# Shaping a minibinder against an ImmA/IrrE metallo-endopeptidase

The target is an ImmA/IrrE family metallo-endopeptidase from Lentilactobacillus, possibly a single domain of the full protein. Its site combines strands bearing several hydrophobic side chains with loops rich in polar groups.

Target sequence: MDDIITDLLNYAFDHSIGCELTHFLDPHTPSLADTKRQKIIINMGYYRPRQIPLQIGHEITHVLNGDRSYHQLIGFESIHSDPRIELAADRGGIRLLLPYYFEGKELEQINVQEFMNCFDIPQHLFETTVDEIYMWIEGGNLDF

Starting binder, 80 residues: PREIVERIQRLFANLDSEEKFYELYDAAEELLNTVDSGTLMWIELSEAIYWIGEYIDEHPGEATPEFIRAYERLIEIANR

Predicted starting complex, target first:
């Protein structure tokens, strides 16, 4: 888990995205993106700790996509955000996690629900996750 | 500074009078005068700004112009 978070932070840094890791937030406050300032705040005390890597990838994707909101800050999976923008950020977050799940696995060992459980991926993203796994395999990223 | 942020959140959740709008403004100015600019102020204000924004969106049409200005003032403080 810490290795995955470190790699995601390095990825953000490589794209000029500022990351602030904190334990000072309420455990229910999702990670936040300020896409105009190219900064994210990562809640390291989030009550669903396995979900932190997905939140990092999701917020990175908001910044990379240049997403905007009426409010300055975009929170992970806010029901008040544009659902198309949120879905695109979910896809980006899932895509960034796939290398870690596929590492050392044969195709026959891939299980969508197992992947989702490892990273506490919201269940409403099941079909999205299937699509991203399929595209990963077709993109020639298989370790065979 | 966290105590001030939590007070702002509680004031916003119970913003039912003109007096509480002025308390919100006073708390925001107190936070500005207490917290050095930079990362800590950004983190503390950002959490408050996020949850107040969520509250506004969950209660459409309930925010007065004064309430919206107070929210926007907090954003201006966070952007220093």
């Amino acid at each position: 888990m810490d290795d995955i978070i470190t790699d995601l932070l390095n990825y953000a840094f490589d794209h000029s995205i500022g990351c602030e890791l904190t334990h000072f937030l309420d455990p229910h406050t999702p990670s936040l993106a300020d896409t105009k300032r190219q900064k994210i705040i990562i809640n390291m005390g989030y009550y669903r700790p396995r979900q932190i890597p997905l939140q990092i990838g999701h917020e990175i994707t908001h910044v990379l996509n240049g997403d905007r909101s009426y409010h300055q800050l975009i929170g992970f999976e806010s029901i008040h955000s544009d659902p198309r923008i949120e879905l695109a950020a979910d896809r980006g977050g899932i895509r960034l996690l796939l290398p870690y799940y596929f590492e050392g696995k044969e195709l026959e060992q891939i299980n969508v629900q197992e992947f989702m459980n490892c990273f506490d991926i919201p269940q409403h993203l099941f079909e999205t996750t299937v699509d991203e796994i399929y595209m990963w395999i077709e993109g020639g990223n298989l370790d065979f | 500074p966290r105590e001030i942020v939590e007070r702002i959140q509680r004031l916003f959740a119970n913003l039912d009078s003109e007096e509480k709008f002025y308390e919100l403004y006073d708390a925001a100015e107190e936070l500005l005068n207490t917290v050095d600019s930079g990362t800590l102020m950004w983190i503390e204000l950002s959490e408050a700004i996020y949850w107040i924004g969520e509250y506004i969106d969950e209660h459409p049409g309930e925010a007065t112009p004064e309430f919206i200005r107070a929210y926007e003032r907090l954003i201006e403080i966070a952007n220093r």

Every structure and binding outcome here is computed, and none has been measured at the bench. Each design is built on the running best, initially the starting binder, and compared with it. Substitutions always belong to the binder.

## Helix 3 and the target's loops

Q: In what direction, if any, does E47S move binding?

A: Downward, in the prediction. Binder E47, on helix 3, rests against target L25 and T29 and hydrogen bonds to T29 and the D26 backbone. Serine is probably too short to reach these partners, and the variant has no reliable bound pose.

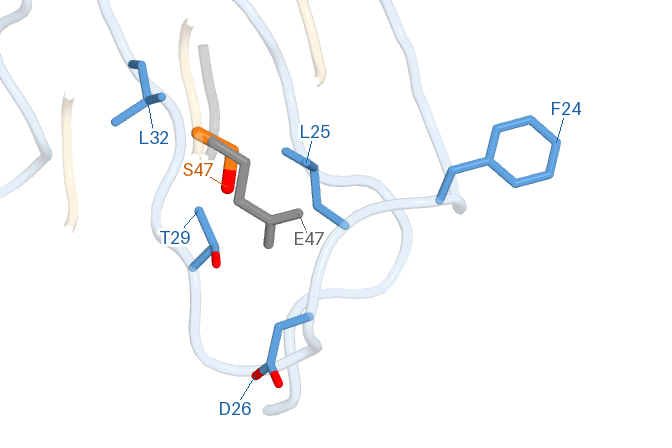
E47S is shown with the old side chain in gray, the new one in orange, and target residues including L25, D26 and T29 in blue. Throughout, dashed lines are the polar contacts of just the one model drawn; the discussion ignores those that don't recur across predictions.

Q: How does E47L/E54D compare with the running best?

A: It probably underperforms by a wide margin. Leucine cannot supply the hydrogen bonds of binder E47, while aspartate shortens the helix 3 side chain that bonds to target S78. With no dependable pose and two substitutions, the blame cannot be divided.

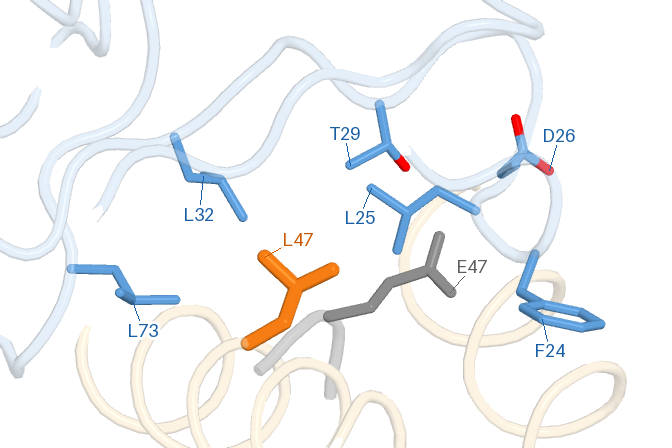
E47L is shown among target L25, D26, T29 and L32.

Q: Does E47W gain or lose affinity?

A: It loses predicted affinity, and its placement is uncertain. Tryptophan offers plenty of surface to target L25, but bulk apparently cannot replace a carboxylate that accepts hydrogen bonds.

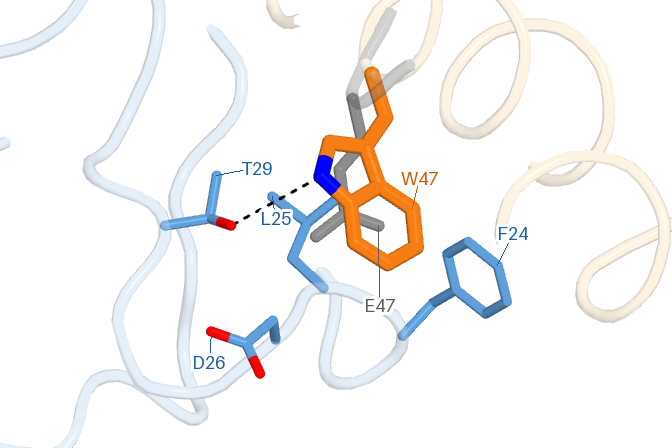
E47W is shown beside target F24, L25, D26 and T29.

Q: With E47R/N79Q, would the binder hold on more firmly?

A: No, it is predicted to hold far less firmly, with no trustworthy pose. Arginine reverses the charge at binder position 47. Glutamine lengthens binder N79, which reaches from helix 4 to bond with target R37 and Q72. Either change could contribute.

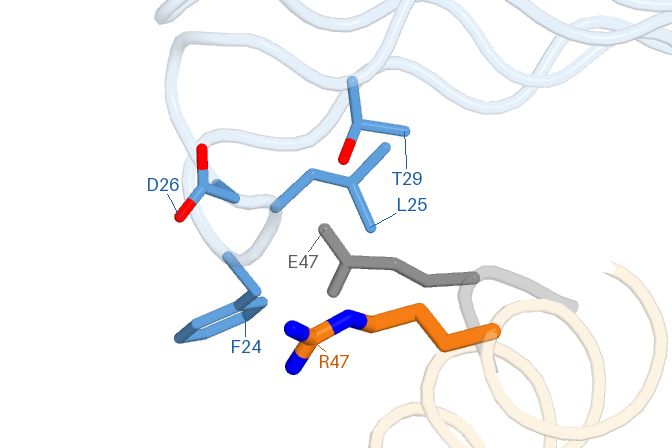
E47R, with the variant laid onto the earlier design's pose, is shown near target L25, D26 and T29.

Q: True or false: would E54H/E58R outperform the running best?

A: False, the two are expected to tie. On helix 3, binder position 54 gives up its bond to target S78 and only grazes H80, while position 58 moves from target H80 to I79. New contacts may compensate: binder D57 bonds to target H80, and binder E72 meets target Y70. Neither substitution is kept.

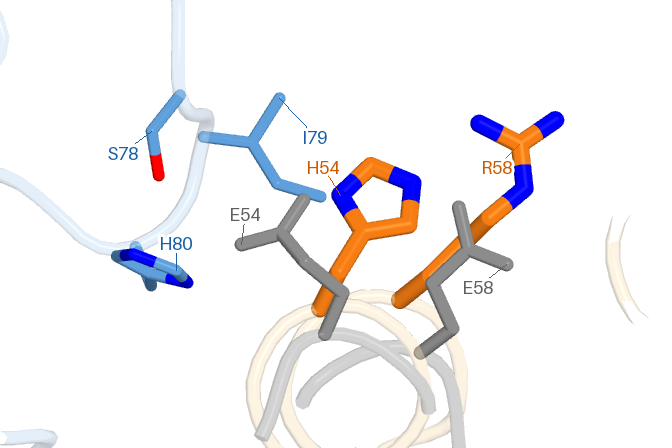
E54H/E58R is shown with target S78, I79 and H80.

Q: Which way, if any, does Y50F move binding?

A: Predicted binding stays put. Like the tyrosine, binder F50 lies against target P30, L32 and G75, and it also touches S78. The ring seems to do the work on this largely nonpolar patch, with the hydroxyl dispensable. The running best keeps tyrosine.

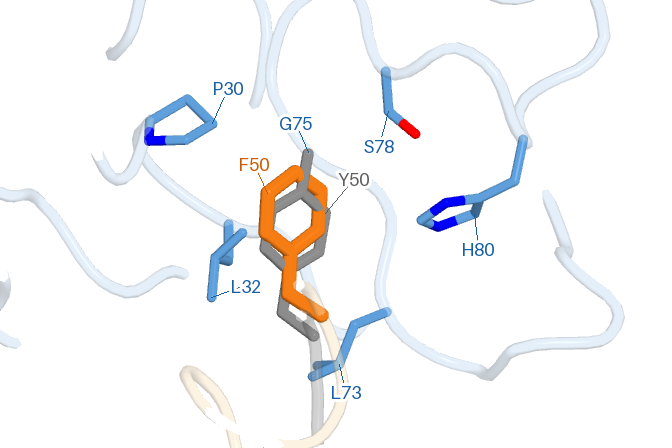
Y50F is shown among target P30, L32, G75 and S78.

Q: How does R2Q/E54Q measure up to the running best?

A: It probably matches it, and is not carried forward. Binder position 2, on helix 1, loses a glancing contact with target F24, and position 54 switches its hydrogen bond from target S78 to H80. Binder F12 gains contact with target D26, while binder N79 loses its backbone bond to target R37.

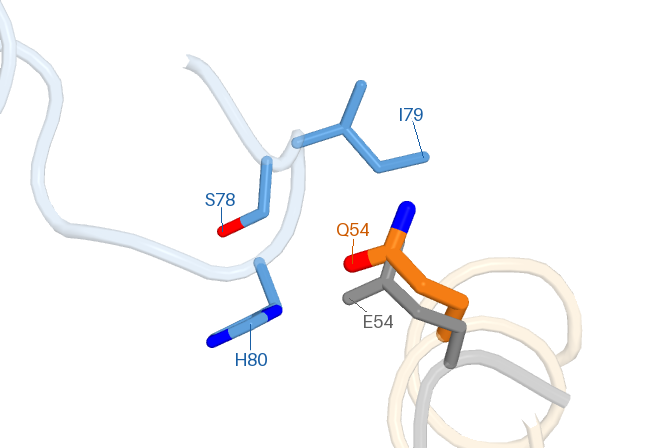
E54Q is shown beside target S78, I79 and H80.

Q: Is affinity gained or lost with E47I?

A: A great deal of predicted affinity is lost, and no convincing pose emerges. Isoleucine might suit target L25, but it has nothing to offer the polar groups of target D26 and T29.

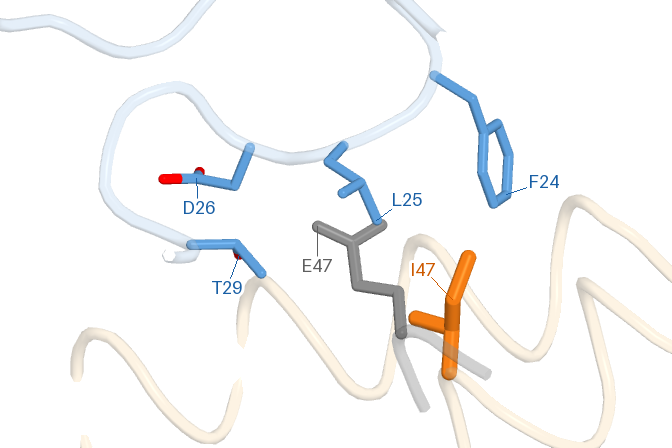
E47I is shown with target F24, L25, D26 and T29.

## Helices 3 and 4 across the site

Q: Would I75M/A78F give the binder a firmer hold?

A: Yes, the modelled hold is firmer, and this design becomes the running best. On helix 4, binder position 75 moves its packing from target Q72 to H71. Binder position 78, formerly without a steady contact, takes over from N79 in making a backbone hydrogen bond to target R37. Binder S46 and E72 also gain contacts with target L73 and Y70, respectively. A backbone bond needs no phenyl ring, so the benefit may come from how the helix sits, and neither substitution can claim it alone.

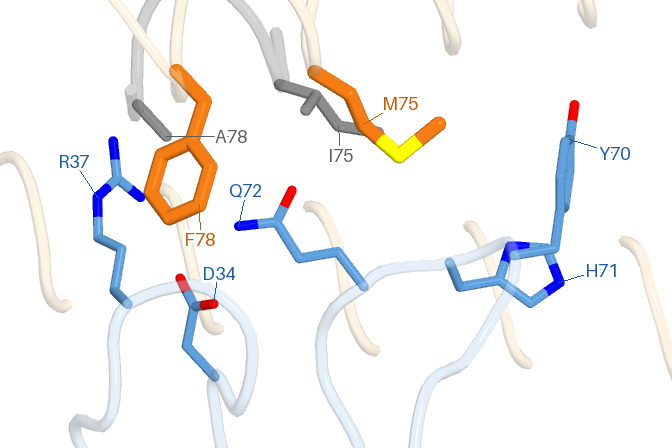
I75M/A78F is shown near target R37, H71 and Q72.

Q: True or false: would Y50R beat the running best?

A: False, it is predicted to fall far behind and cannot be placed reliably. A flexible, charged side chain is presumably a poor replacement for the ring covering target P30, L32 and G75.

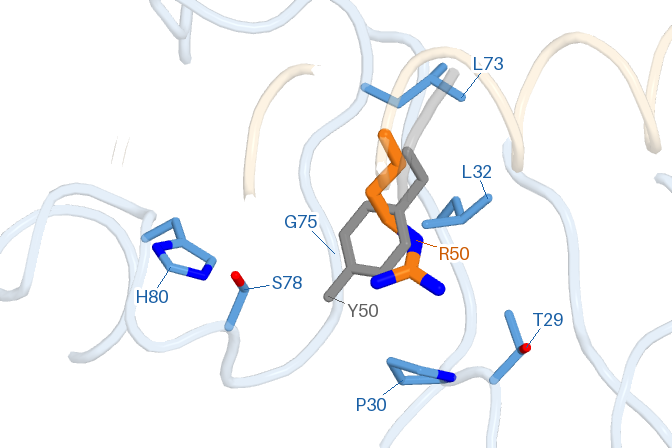
Y50R is shown among target P30, L32, L73 and G75.

Q: In what direction does E47K take binding?

A: Sharply downward, as computed, with no settled pose. Lysine donates hydrogen bonds where glutamate accepts them, a likely mismatch for the target loop at D26 and T29.

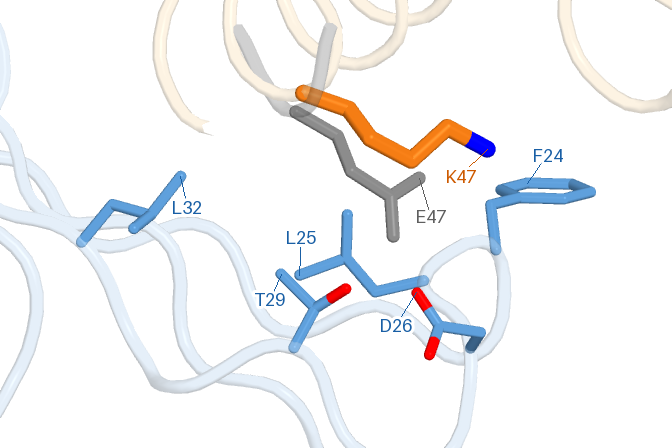
E47K is shown beside target L25, D26 and T29.

Q: How does E47K/Y50I fare against the running best?

A: It probably does far worse, again without a credible pose. The binder gives up both the carboxylate facing target T29 and the ring over target P30 and L32. Since E47K alone is so costly, this says little about isoleucine.

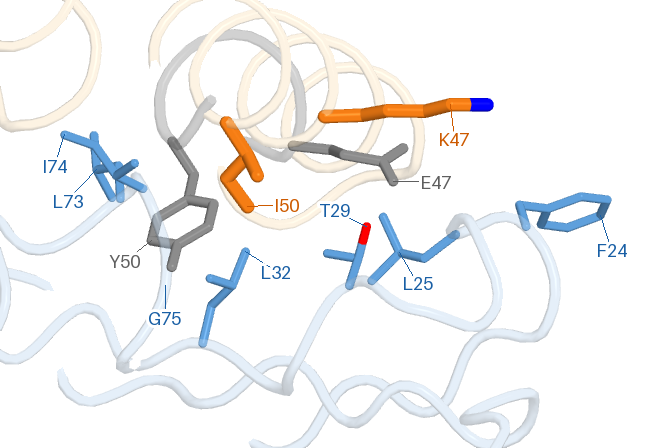
E47K/Y50I is shown with target L25, T29, L32 and G75.

Q: Does L40F/D57A gain or lose affinity?

A: It loses modelled affinity. On helix 3, binder L40 touches target F24, whereas F40 finds no lasting partner. Binder A57 still meets target H80 but lacks the aspartate's hydrogen bond and packing with H71. Among other changes, binder Y71 stops packing against target H71, although binder F78 gains target L73. Either substitution could be responsible.

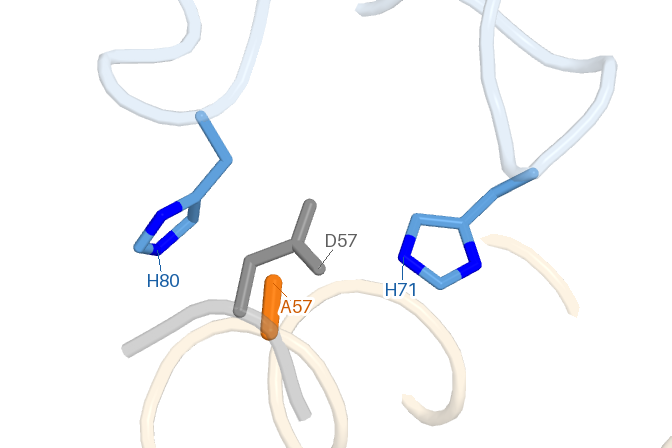
D57A is shown with target H71 and H80.

Q: Would E72D/F78A hold the target more firmly?

A: No, less firmly, by prediction. Binder E72, on helix 4, packs against and bonds to target Y70, which the shorter aspartate hardly reaches. Binder A78 only brushes target R37, whose backbone bonding partners become binder N79 and R80. Those replacements apparently fall short, though the two substitutions cannot be separated.

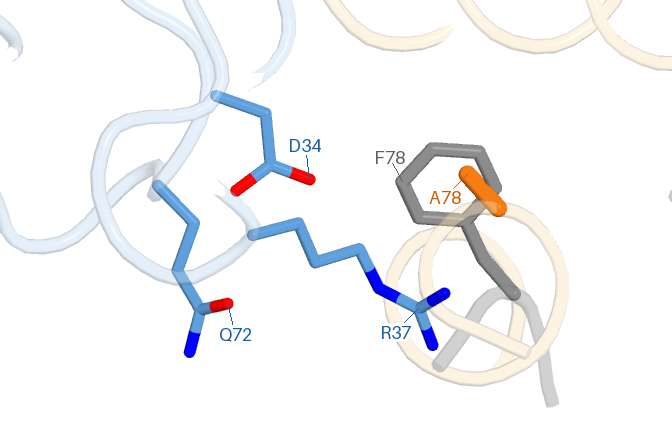
F78A is shown near target D34, R37 and Q72.

## The loop before helix 3 and the surrounding helices

Q: True or false: would T39S outperform the running best?

A: True, by a large predicted margin, and it becomes the running best, retaining I75M/A78F. In its loop, binder T39 leans on target E20, whereas serine, one methyl group smaller, makes no steady contact.

The pose also shifts, bringing in helix 2. Binder Y25 now packs against target H71, and binder E29 lies against target Q72 and bonds to its backbone. In exchange, binder Y71 leaves target H71, and binder E72 loses its bond to target Y70. Removing the methyl plausibly frees the binder to settle into a better fit.

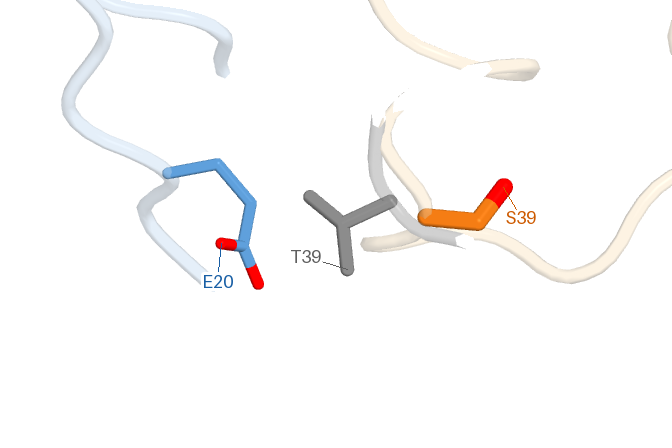
T39S is shown beside target E20.

Q: Which way, if any, does W42Y shift binding?

A: Neither way, as modelled, so tryptophan stays. On helix 3, binder W42 lies against target E20, D34, K39 and I41 and hydrogen bonds to D34. Tyrosine keeps that bond and the packing with K39 and I41, suggesting that a smaller aromatic donor suffices, even though binder I43 and E54 lose some packing.

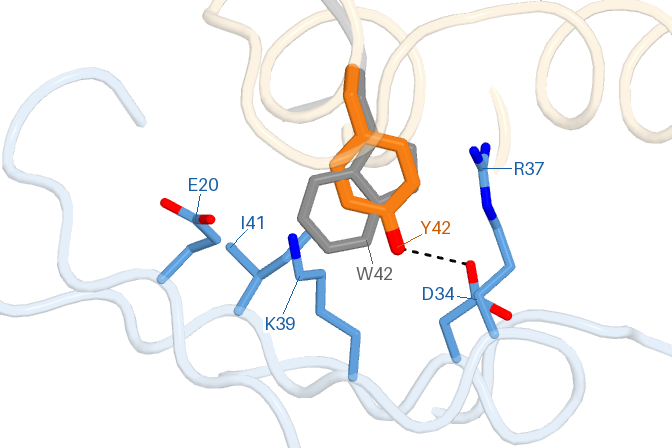
W42Y is shown among target E20, D34, K39 and I41.

Q: How does E47R alone compare with the running best?

A: It probably underperforms severely, and its pose is unresolved. Binder E47 retains its bonds to target D26 and T29 in the shifted pose, and a long, positive donor seems unable to replace it.

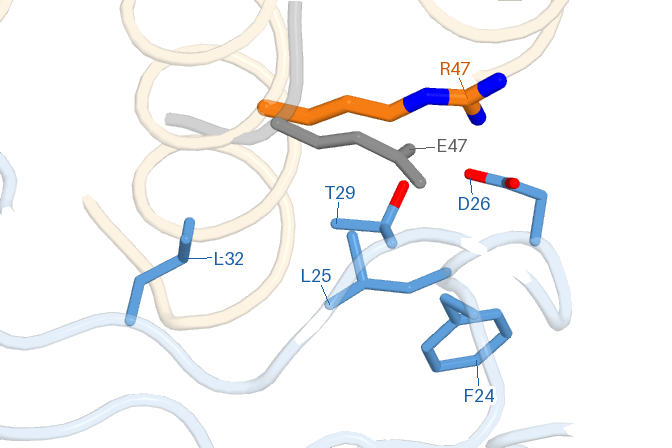
E47R is shown with target L25, D26, T29 and L32.

Q: Does F12I gain or lose affinity?

A: Neither; predicted affinity is conserved, and the substitution is not kept. In this pose, neither residue at this helix 1 position makes steady contact with the target.

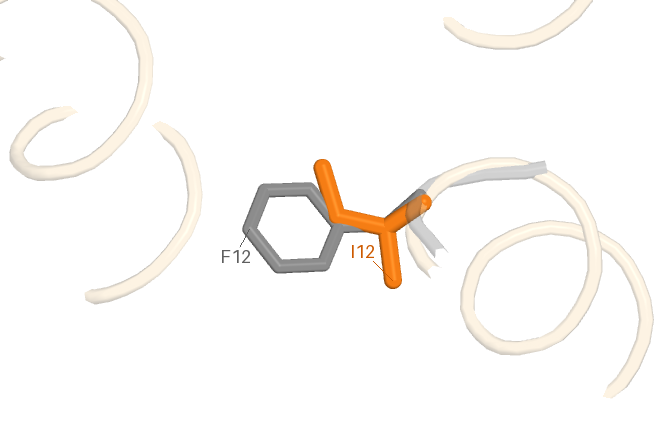
F12I is shown with no target residue close enough to draw.

Q: With E18A/S39E, would the binder grip more firmly?

A: No, the expected grip is far weaker. Binder position 18, on helix 2, has no steady target contact before or after, but E39 brings a negative charge close to target E20. The pose shifts: binder Y25 and E29 lose their contacts, while binder I56 and Y71 engage target H71. Repulsion is a reasonable explanation, although E18A may contribute.

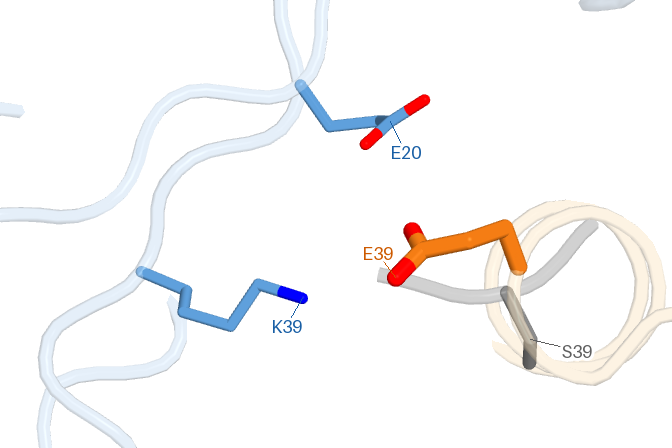
S39E is shown near target E20 and K39.

## The whole interface

The overall best design carries T39S/I75M/A78F and is predicted to bind far better than the start, with a confidently modelled interface.

Final sequence: PREIVERIQRLFANLDSEEKFYELYDAAEELLNTVDSGSLMWIELSEAIYWIGEYIDEHPGEATPEFIRAYERLMEIFNR

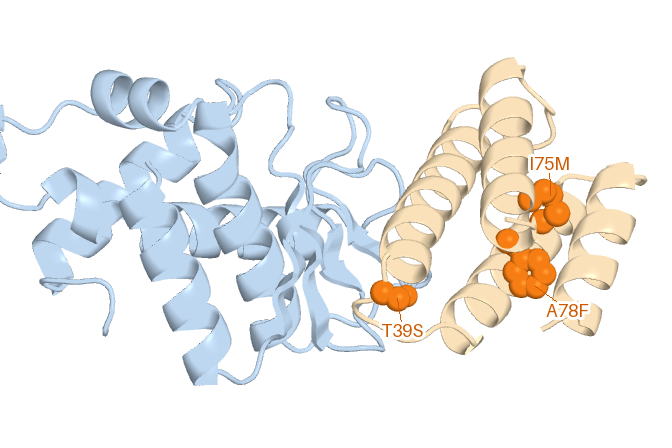
The final complex is shown with the target in pale blue, the binder in pale orange, and side chains that differ from the start as orange spheres.

What does this target want? Most clearly, the predictions favor glutamate at binder position 47, bonding to target T29 and the D26 backbone. Small, hydrophobic, aromatic and positive replacements all do worse. They also favor two aromatic residues on helix 3: tyrosine or phenylalanine, rather than arginine, at position 50 over target P30 and L32, and tryptophan or tyrosine at position 42, donating a bond to target D34.

At binder position 39, they favor a small serine, which accompanies the pose where binder Y25 and E29 meet target H71 and Q72. A negative charge there, beside target E20, is probably best avoided. Binder M75 and F78 are favored as a pair, and keeping L40 and D57 looks prudent, again on joint evidence. Binder positions 2, 12, 54 and 58 tolerate the substitutions tried, with little change in predicted binding.